How does a binder cover an oily surface that is ringed with charges? This largely helical site on the MgsA AAA+ ATPase C-terminal domain-containing protein of Biomphalaria glabrata mixes aromatic and aliphatic side chains with arginines and acids, which are costly to bury without partners.

Target sequence: MRGSDASAALYWMTRMLEGGENPLFIARRLVIFASEDIGLADPAALNLAVATHQACQFIGMPECNLNLAHCVIYLARAPKSTEVLQALQAARKCVQSHQGALPPVPLHLRNAPNKFLKNLGNDLL

Starting nanobody: QVQLQESGGGLVQAGGSLRLSCAASGRSISNYDMAWFRQTPGKEREFVAAISPSGGATLYADSVKGRLTISRGNAKNTVSLQMNVLKPDDTAVYYCAALILLLSARFGYWGQGTQVTVSS

A model of the two together, with the target as the first chain:
Amino acid sequence: MRGSDASAALYWMTRMLEGGENPLFIARRLVIFASEDIGLADPAALNLAVATHQACQFIGMPECNLNLAHCVIYLARAPKSTEVLQALQAARKCVQSHQGALPPVPLHLRNAPNKFLKNLGNDLL
Amino acid sequence: QVQLQESGGGLVQAGGSLRLSCAASGRSISNYDMAWFRQTPGKEREFVAAISPSGGATLYADSVKGRLTISRGNAKNTVSLQMNVLKPDDTAVYYCAALILLLSARFGYWGQGTQVTVSS
Repeated sequence: MRGSDASAALYWMTRMLEGGENPLFIARRLVIFASEDIGLADPAALNLAVATHQACQFIGMPECNLNLAHCVIYLARAPKSTEVLQALQAARKCVQSHQGALPPVPLHLRNAPNKFLKNLGNDLL
Repeated sequence: QVQLQESGGGLVQAGGSLRLSCAASGRSISNYDMAWFRQTPGKEREFVAAISPSGGATLYADSVKGRLTISRGNAKNTVSLQMNVLKPDDTAVYYCAALILLLSARFGYWGQGTQVTVSS
């Protein structure tokens, strides 16, 4: 279904590497893509992307090009969702639109911190 | 979040030239593949050209090779498309996009488009 997307991405990755792009920079971009464009639609994507970055550091070029290709194919074929990105953007807008003091901690959390902080303060003194 | 604004479209005679510009705001585009796509009514969006974050690699659709040139100015946070020897078939709305490895064409950051019309 998304075979053409994977092929195009591999071709472009190859062009980038031939053009002198740093493989660790490419791997960094894959980590970002795994959260922004895949997110919760495939939770394994972020783990693979991070493992790919680590593999590139351990092995280096030219051998790490296979680790990169593996990750690119997986991410290209994975189901996509921007839900995490959209939720983060909405949260930022909420904080920014409040323009002053942030809202107080919800009531059910206020009591828990107070009890915890009192106990901690007594022990430290 | 990247916000993209295209400009430079317009009406031109066949054989003429235009230069499209895409200004980015909100974040630097230095970490994105930048691309141009185009769309005519009733058709799907068509890839035109792409440039890597460093500018070290470019890619062109076969239909535009040798006539169009993509470039980027990361310090100015812009990407450009120089369009030469324009044909009536190049008539379309042209969209600037910020993508990762061209994987995010549906979910990348997109401009609103600029109309290019090539008359015979």

Every structure and outcome here is computed rather than measured. Numbering is sequential along each chain, not by an antibody scheme. All substitutions are in the binder, and each mutant is built from and compared with the best design so far.

In the model, does I100W, in CDR3, tighten or loosen the complex?

Prediction: Neither, so I100 stays. Both side chains lie against target R29, I32 and F33. Tryptophan adds a hydrogen bond to target E36, but binder F107 loses target T82, perhaps offsetting the gain.

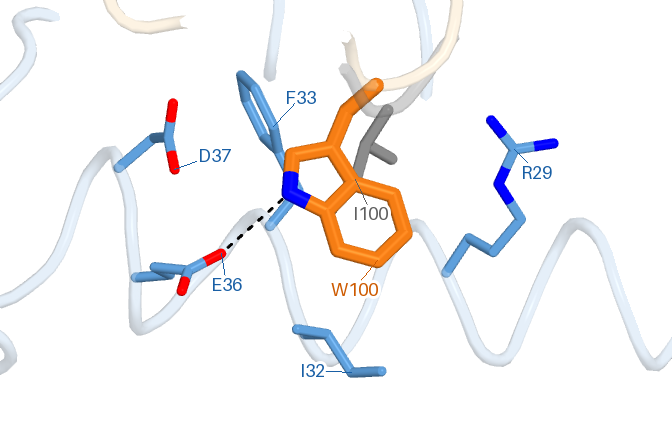
I100W, with the old side chain gray, the new one orange, and target R29, I32, F33 and E36 blue. Each close-up shows one of several predicted models, with close polar atoms joined by dashes; the description keeps to bonds found in a majority of the models.

How does A57G/L101P, spanning CDR2 and CDR3, affect the bound state?

Prediction: It is greatly destabilised, no reliable pose emerges, and the pair is dropped. Binder A57 had touched target W12 and R15, while binder L101 sat among target M13, M16, I26 and L30. Both substitutions remove nonpolar surface and alter backbone flexibility, so either could be responsible.

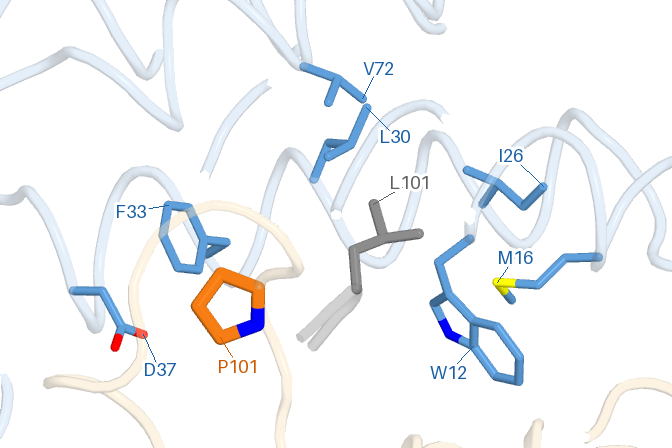
L101P laid onto the earlier pose, near target M16, I26 and L30.

Does T58N, in CDR2, leave the target bound more firmly?

Prediction: No, about as firmly, and T58 stays. This position hydrogen-bonds to target R15 through its backbone, which asparagine does too. Binder Q1 also gains contact with target Q89, without evident benefit.

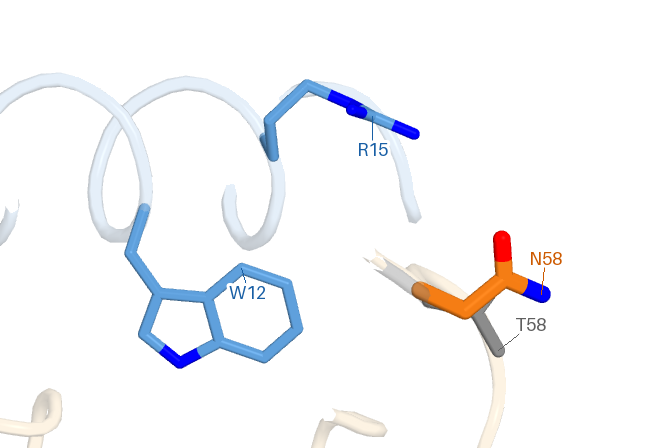
T58N beside target W12 and R15.

Does S52R, in CDR2, tighten or loosen the modelled complex?

Prediction: It loosens it greatly, so serine stays. The small serine fits against target W12 and M16, and with arginine the model finds no dependable pose. A long, charged side chain probably has no room there.

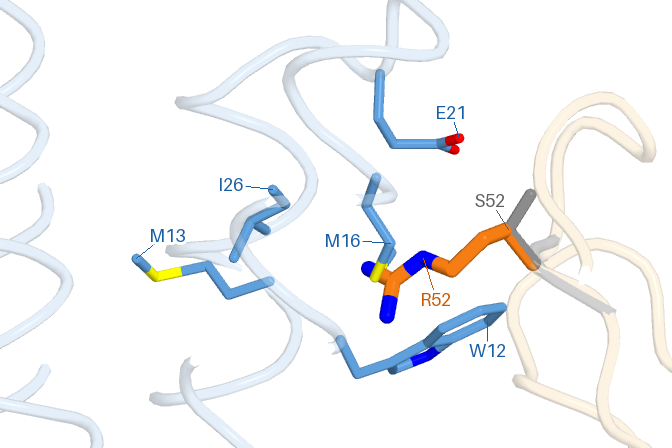
S52R laid onto the earlier pose, near target W12, M16 and E21.

What does L101M do to the bound state?

Prediction: It is about unaltered, so leucine remains. The flexible methionine leaves target M13, M16, I26 and L30 for F33, V72, L75 and A76. Binder I100 gains a backbone hydrogen bond to target R29, while binder L103 loses target A76. This looks like an even trade.

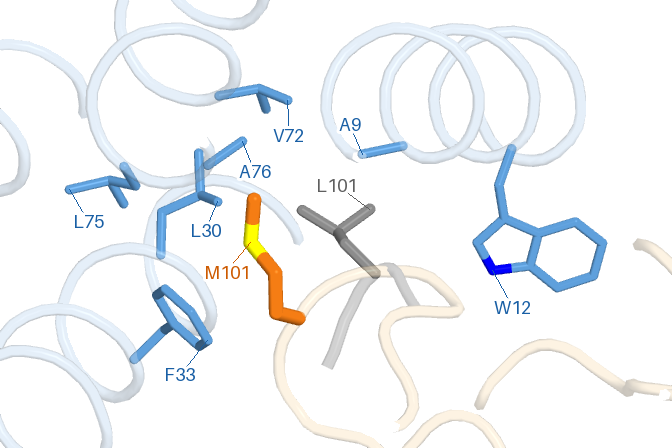
L101M with target F33, V72, L75 and A76.

Is the target held more firmly with G56S, in CDR2?

Prediction: No, about as firmly, and G56 stays. Glycine only grazes target G19, whereas serine rests against it and hydrogen-bonds to target E21. That bond may merely replace one with water.

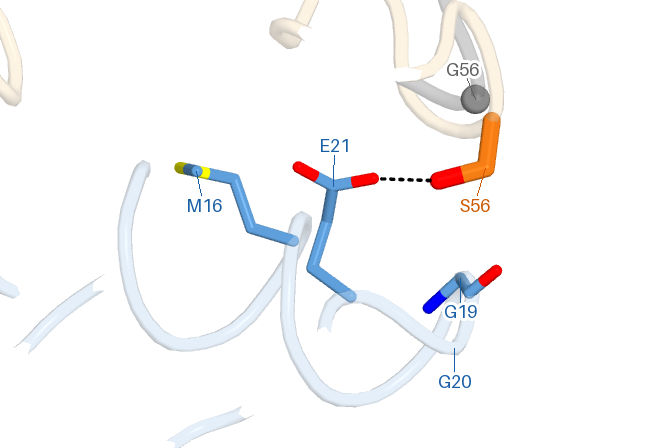
G56S near target G19 and E21.

In the model, does S52L tighten or loosen the complex?

Prediction: It loosens it greatly and is discarded. Serine's fit against target W12 and M16 gives way to an uncertain pose. Leucine should suit these nonpolar neighbours, yet it fares as arginine does, which suggests that bulk is the problem.

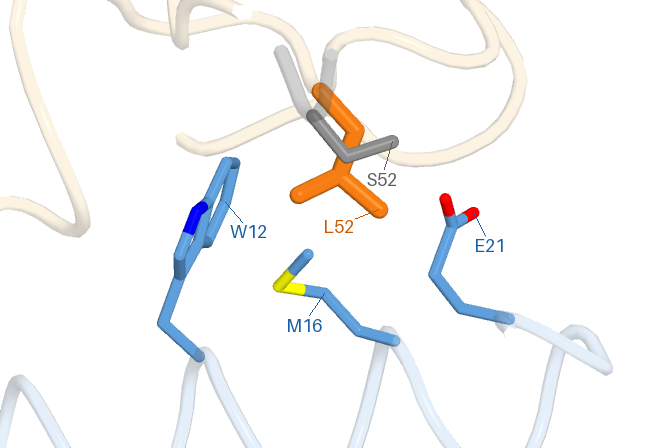
S52L near target W12, M16 and E21.

How would you characterise the impact of I51L/L59F, both in CDR2, on the bound state?

Prediction: It is destabilised, and neither substitution is kept. Binder I51 only brushes target W12, while binder L59 leans on it. The mutant cannot be placed reliably, so the contacts do not reveal which change does the harm.

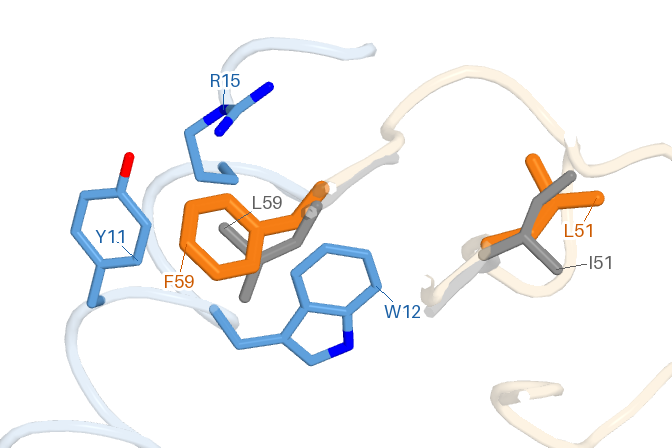
I51L/L59F near target Y11, W12 and R15.

Does I100W/L101F leave the target bound more firmly than the best design so far does?

Prediction: Yes, far more firmly, and both are carried forward. Binder W100 keeps target R29, I32 and F33 and extends to E36 and D37. Binder F101 keeps target M16, I26 and L30, exchanging M13 for R29 and F33. Elsewhere, binder Y32 gains a hydrogen bond to target E36, binder A57 and L103 reach target M16 and D5 respectively, and binder N31 loses target F25.

Because I100W alone changes little, the gain appears to need phenylalanine, whose flat ring may fill the oily hollow better than leucine or methionine. Whether it needs the tryptophan beside it is not settled by this mutant.

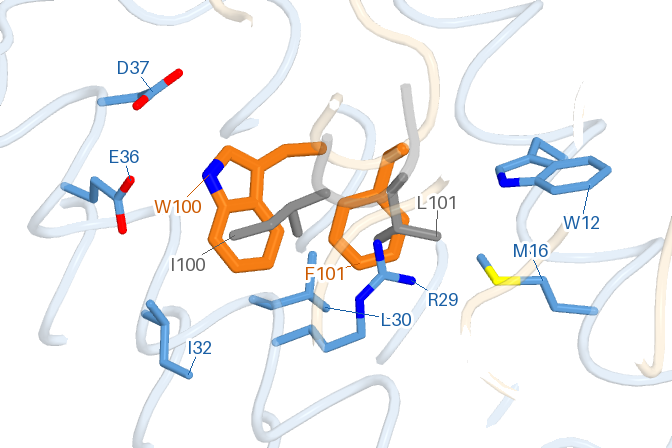
I100W/L101F with target M16, R29, L30, I32, E36 and D37.

Does Y109R, in CDR3, tighten or loosen the modelled complex?

Prediction: It tightens it, and R109 is kept. Tyrosine offers a hydrogen bond to target E36, whereas arginine forms salt bridges with both E36 and D37. A positive charge plausibly complements these adjacent acids better than a neutral hydroxyl. Binder Y32 also settles against target E36.

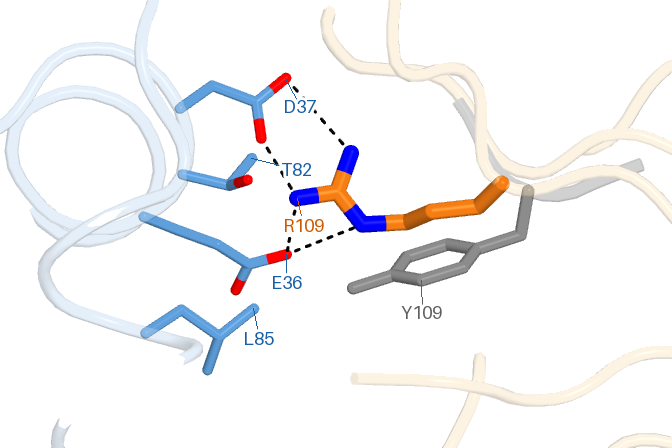
Y109R near target E36, D37, T82 and L85.

How does A57Q affect the bound state?

Prediction: It is stabilised, and Q57 joins the best design so far. Glutamine preserves alanine's contacts with target W12, R15 and M16 and adds a hydrogen bond to R15, probably giving that arginine a polar partner at little cost. Binder F101 also gains target M13.

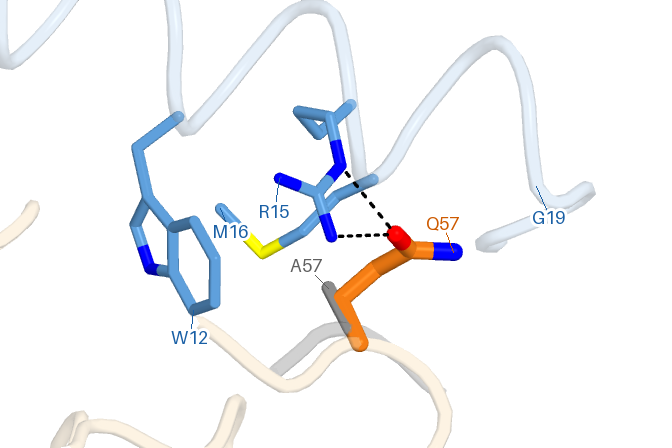
A57Q with target W12, R15 and M16.

Is the target bound more firmly with W100I/F107Y, both in CDR3?

Prediction: No, far less firmly, so W100 and F107 stay. Isoleucine retains target R29, I32 and F33 but gives up D37 and E36, including a hydrogen bond to the latter. Binder F107 had rested on target K80, while tyrosine only skims K80 and D37. Binder Y32 also loses its packing against target E36, and binder F101 loses target F33 and V72. Tryptophan may brace its neighbours, but the two substitutions cannot be judged separately.

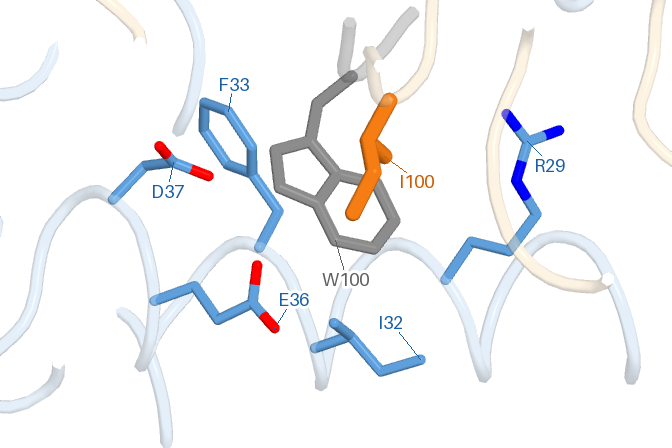
W100I with target R29, I32, F33, E36 and D37.

In the model, does F101R tighten or loosen the complex?

Prediction: It loosens it greatly, and F101 remains. By now the ring is surrounded by target A9, M13, M16, I26, R29, L30, F33 and V72. Arginine yields no trustworthy pose, probably because it would bury a positive charge in an oily hollow beside target R29.

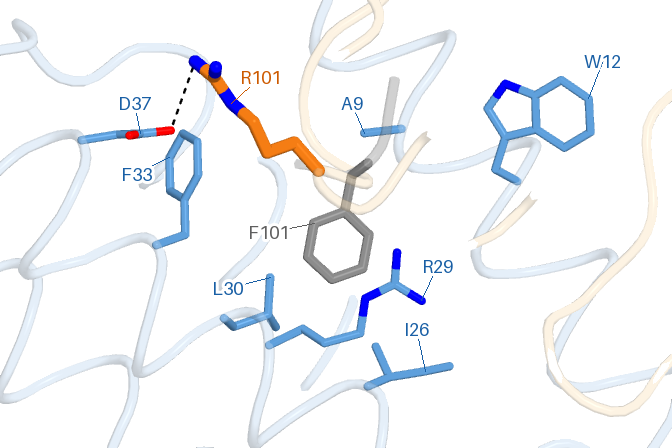
F101R near target I26, R29, L30 and F33.

What does L59F/F101W do to the bound state?

Prediction: It is greatly destabilised, and the pair is rejected. The binder adopts a different pose, in which its residue 59 leaves target W12 and only grazes G19 and E21. Binder W101 lies outside the hollow, scarcely reaching target D37. Tryptophan may be too large, though L59F, also present in an earlier weakened mutant, could contribute.

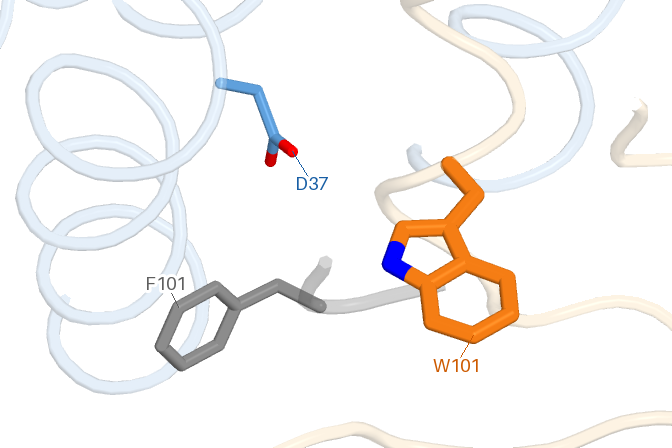
F101W near target D37, with the old binder laid onto the new pose.

Does Y32H, in CDR1, leave the target bound more firmly?

Prediction: No, less firmly, so Y32 stays. Tyrosine both lies against target E36 and hydrogen-bonds to it, while histidine hardly makes contact. The shorter side chain probably cannot span the distance.

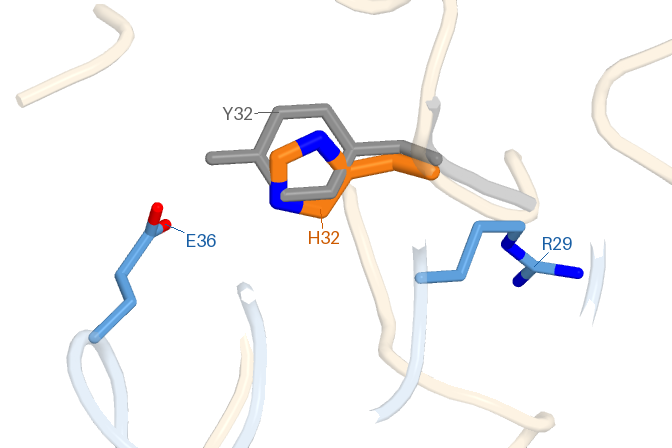
Y32H near target R29 and E36.

Does L102Y, in CDR3, tighten or loosen the modelled complex?

Prediction: It loosens it greatly, and leucine is retained. Leucine sits against target W12, but tyrosine meets target A8 instead. Binder Y32, W100 and F101 lose packing with target E36, D37 and A9 respectively, suggesting that the larger ring disturbs the fit well beyond its own position.

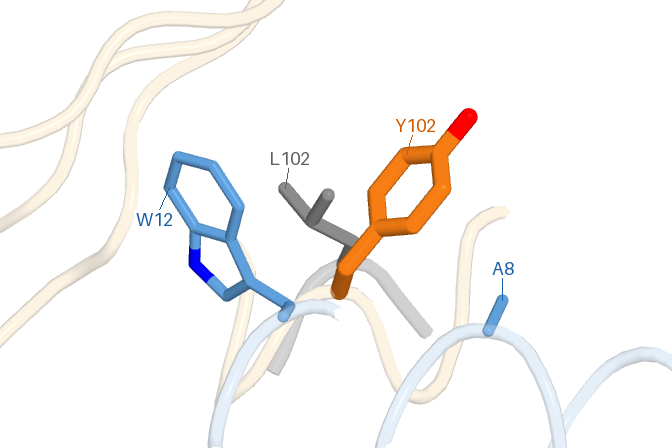
L102Y with target A8 and W12.

How would you characterise the impact of S52R/L59N on the bound state?

Prediction: It is greatly destabilised, with no credible pose, and neither substitution is kept. Binder S52 and L59 both contact target W12, and the serine also meets target M16. S52R alone is very damaging in the starting design, so it may suffice here; the effect of asparagine is unresolved.

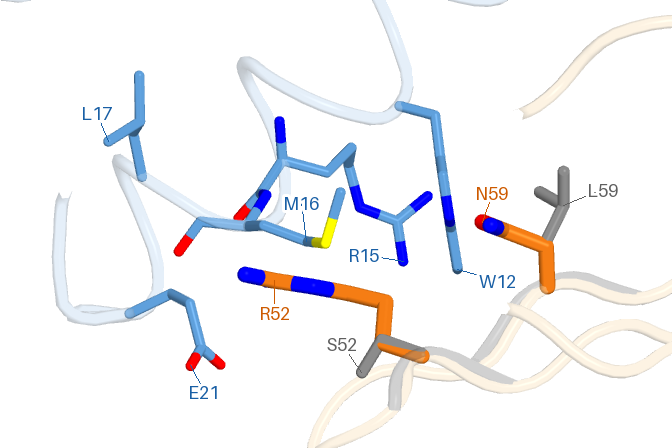
S52R/L59N laid onto the earlier pose, near target W12, R15 and M16.

Is the target held more firmly with D33Y, in CDR1?

Prediction: No, far less firmly, and D33 stays. Aspartate touches and hydrogen-bonds to target W12 and forms a salt bridge with target R29. Tyrosine removes the charge and adds bulk, either of which could explain why the model settles on no clear pose.

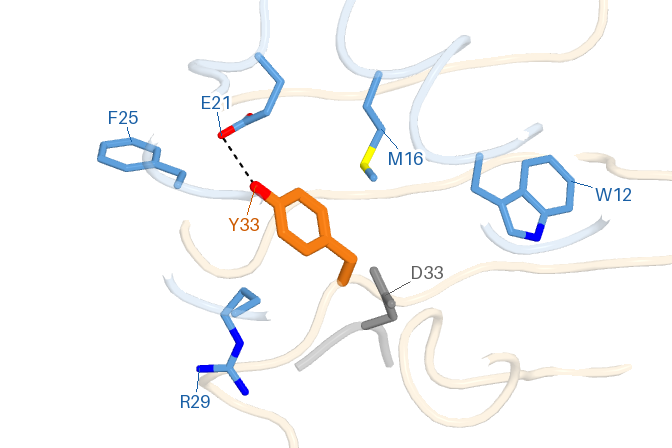
D33Y near target W12, F25 and R29.

The best design overall carries A57Q/I100W/L101F/Y109R and is predicted to bind far more firmly than the start, with a confidently modelled interface.

Final nanobody: QVQLQESGGGLVQAGGSLRLSCAASGRSISNYDMAWFRQTPGKEREFVAAISPSGGQTLYADSVKGRLTISRGNAKNTVSLQMNVLKPDDTAVYYCAALWFLLSARFGRWGQGTQVTVSS

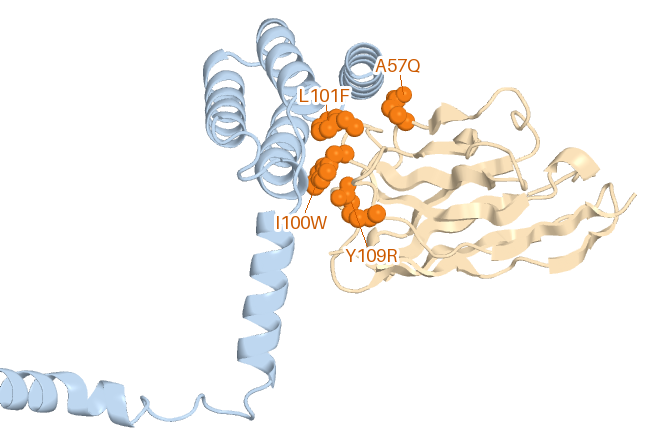
The final complex, with the target pale blue, the binder pale orange, and the side chains of A57Q/I100W/L101F/Y109R as orange spheres.

What does this target want from a binder? The predictions favor a hydrophobic CDR3 core, with binder F101 in the hollow lined by target M13, M16, I26, L30 and F33, and binder W100 alongside, reaching target E36 and D37. Around that core they favor partners for the charges: binder R109 for both acids, binder Y32 for target E36, binder D33 for target R29, and binder Q57 for target R15. Against target W12, they favor keeping the binder's small S52 and its leucines at 59 and 102, although position 59 is only ever changed in pairs.

The predictions argue against bulk at binder position 52, a positive charge at 101, tyrosine at 33 or 102, and the shorter histidine at 32. Proline and tryptophan at 101 are also suspect, though each appears only with a second substitution.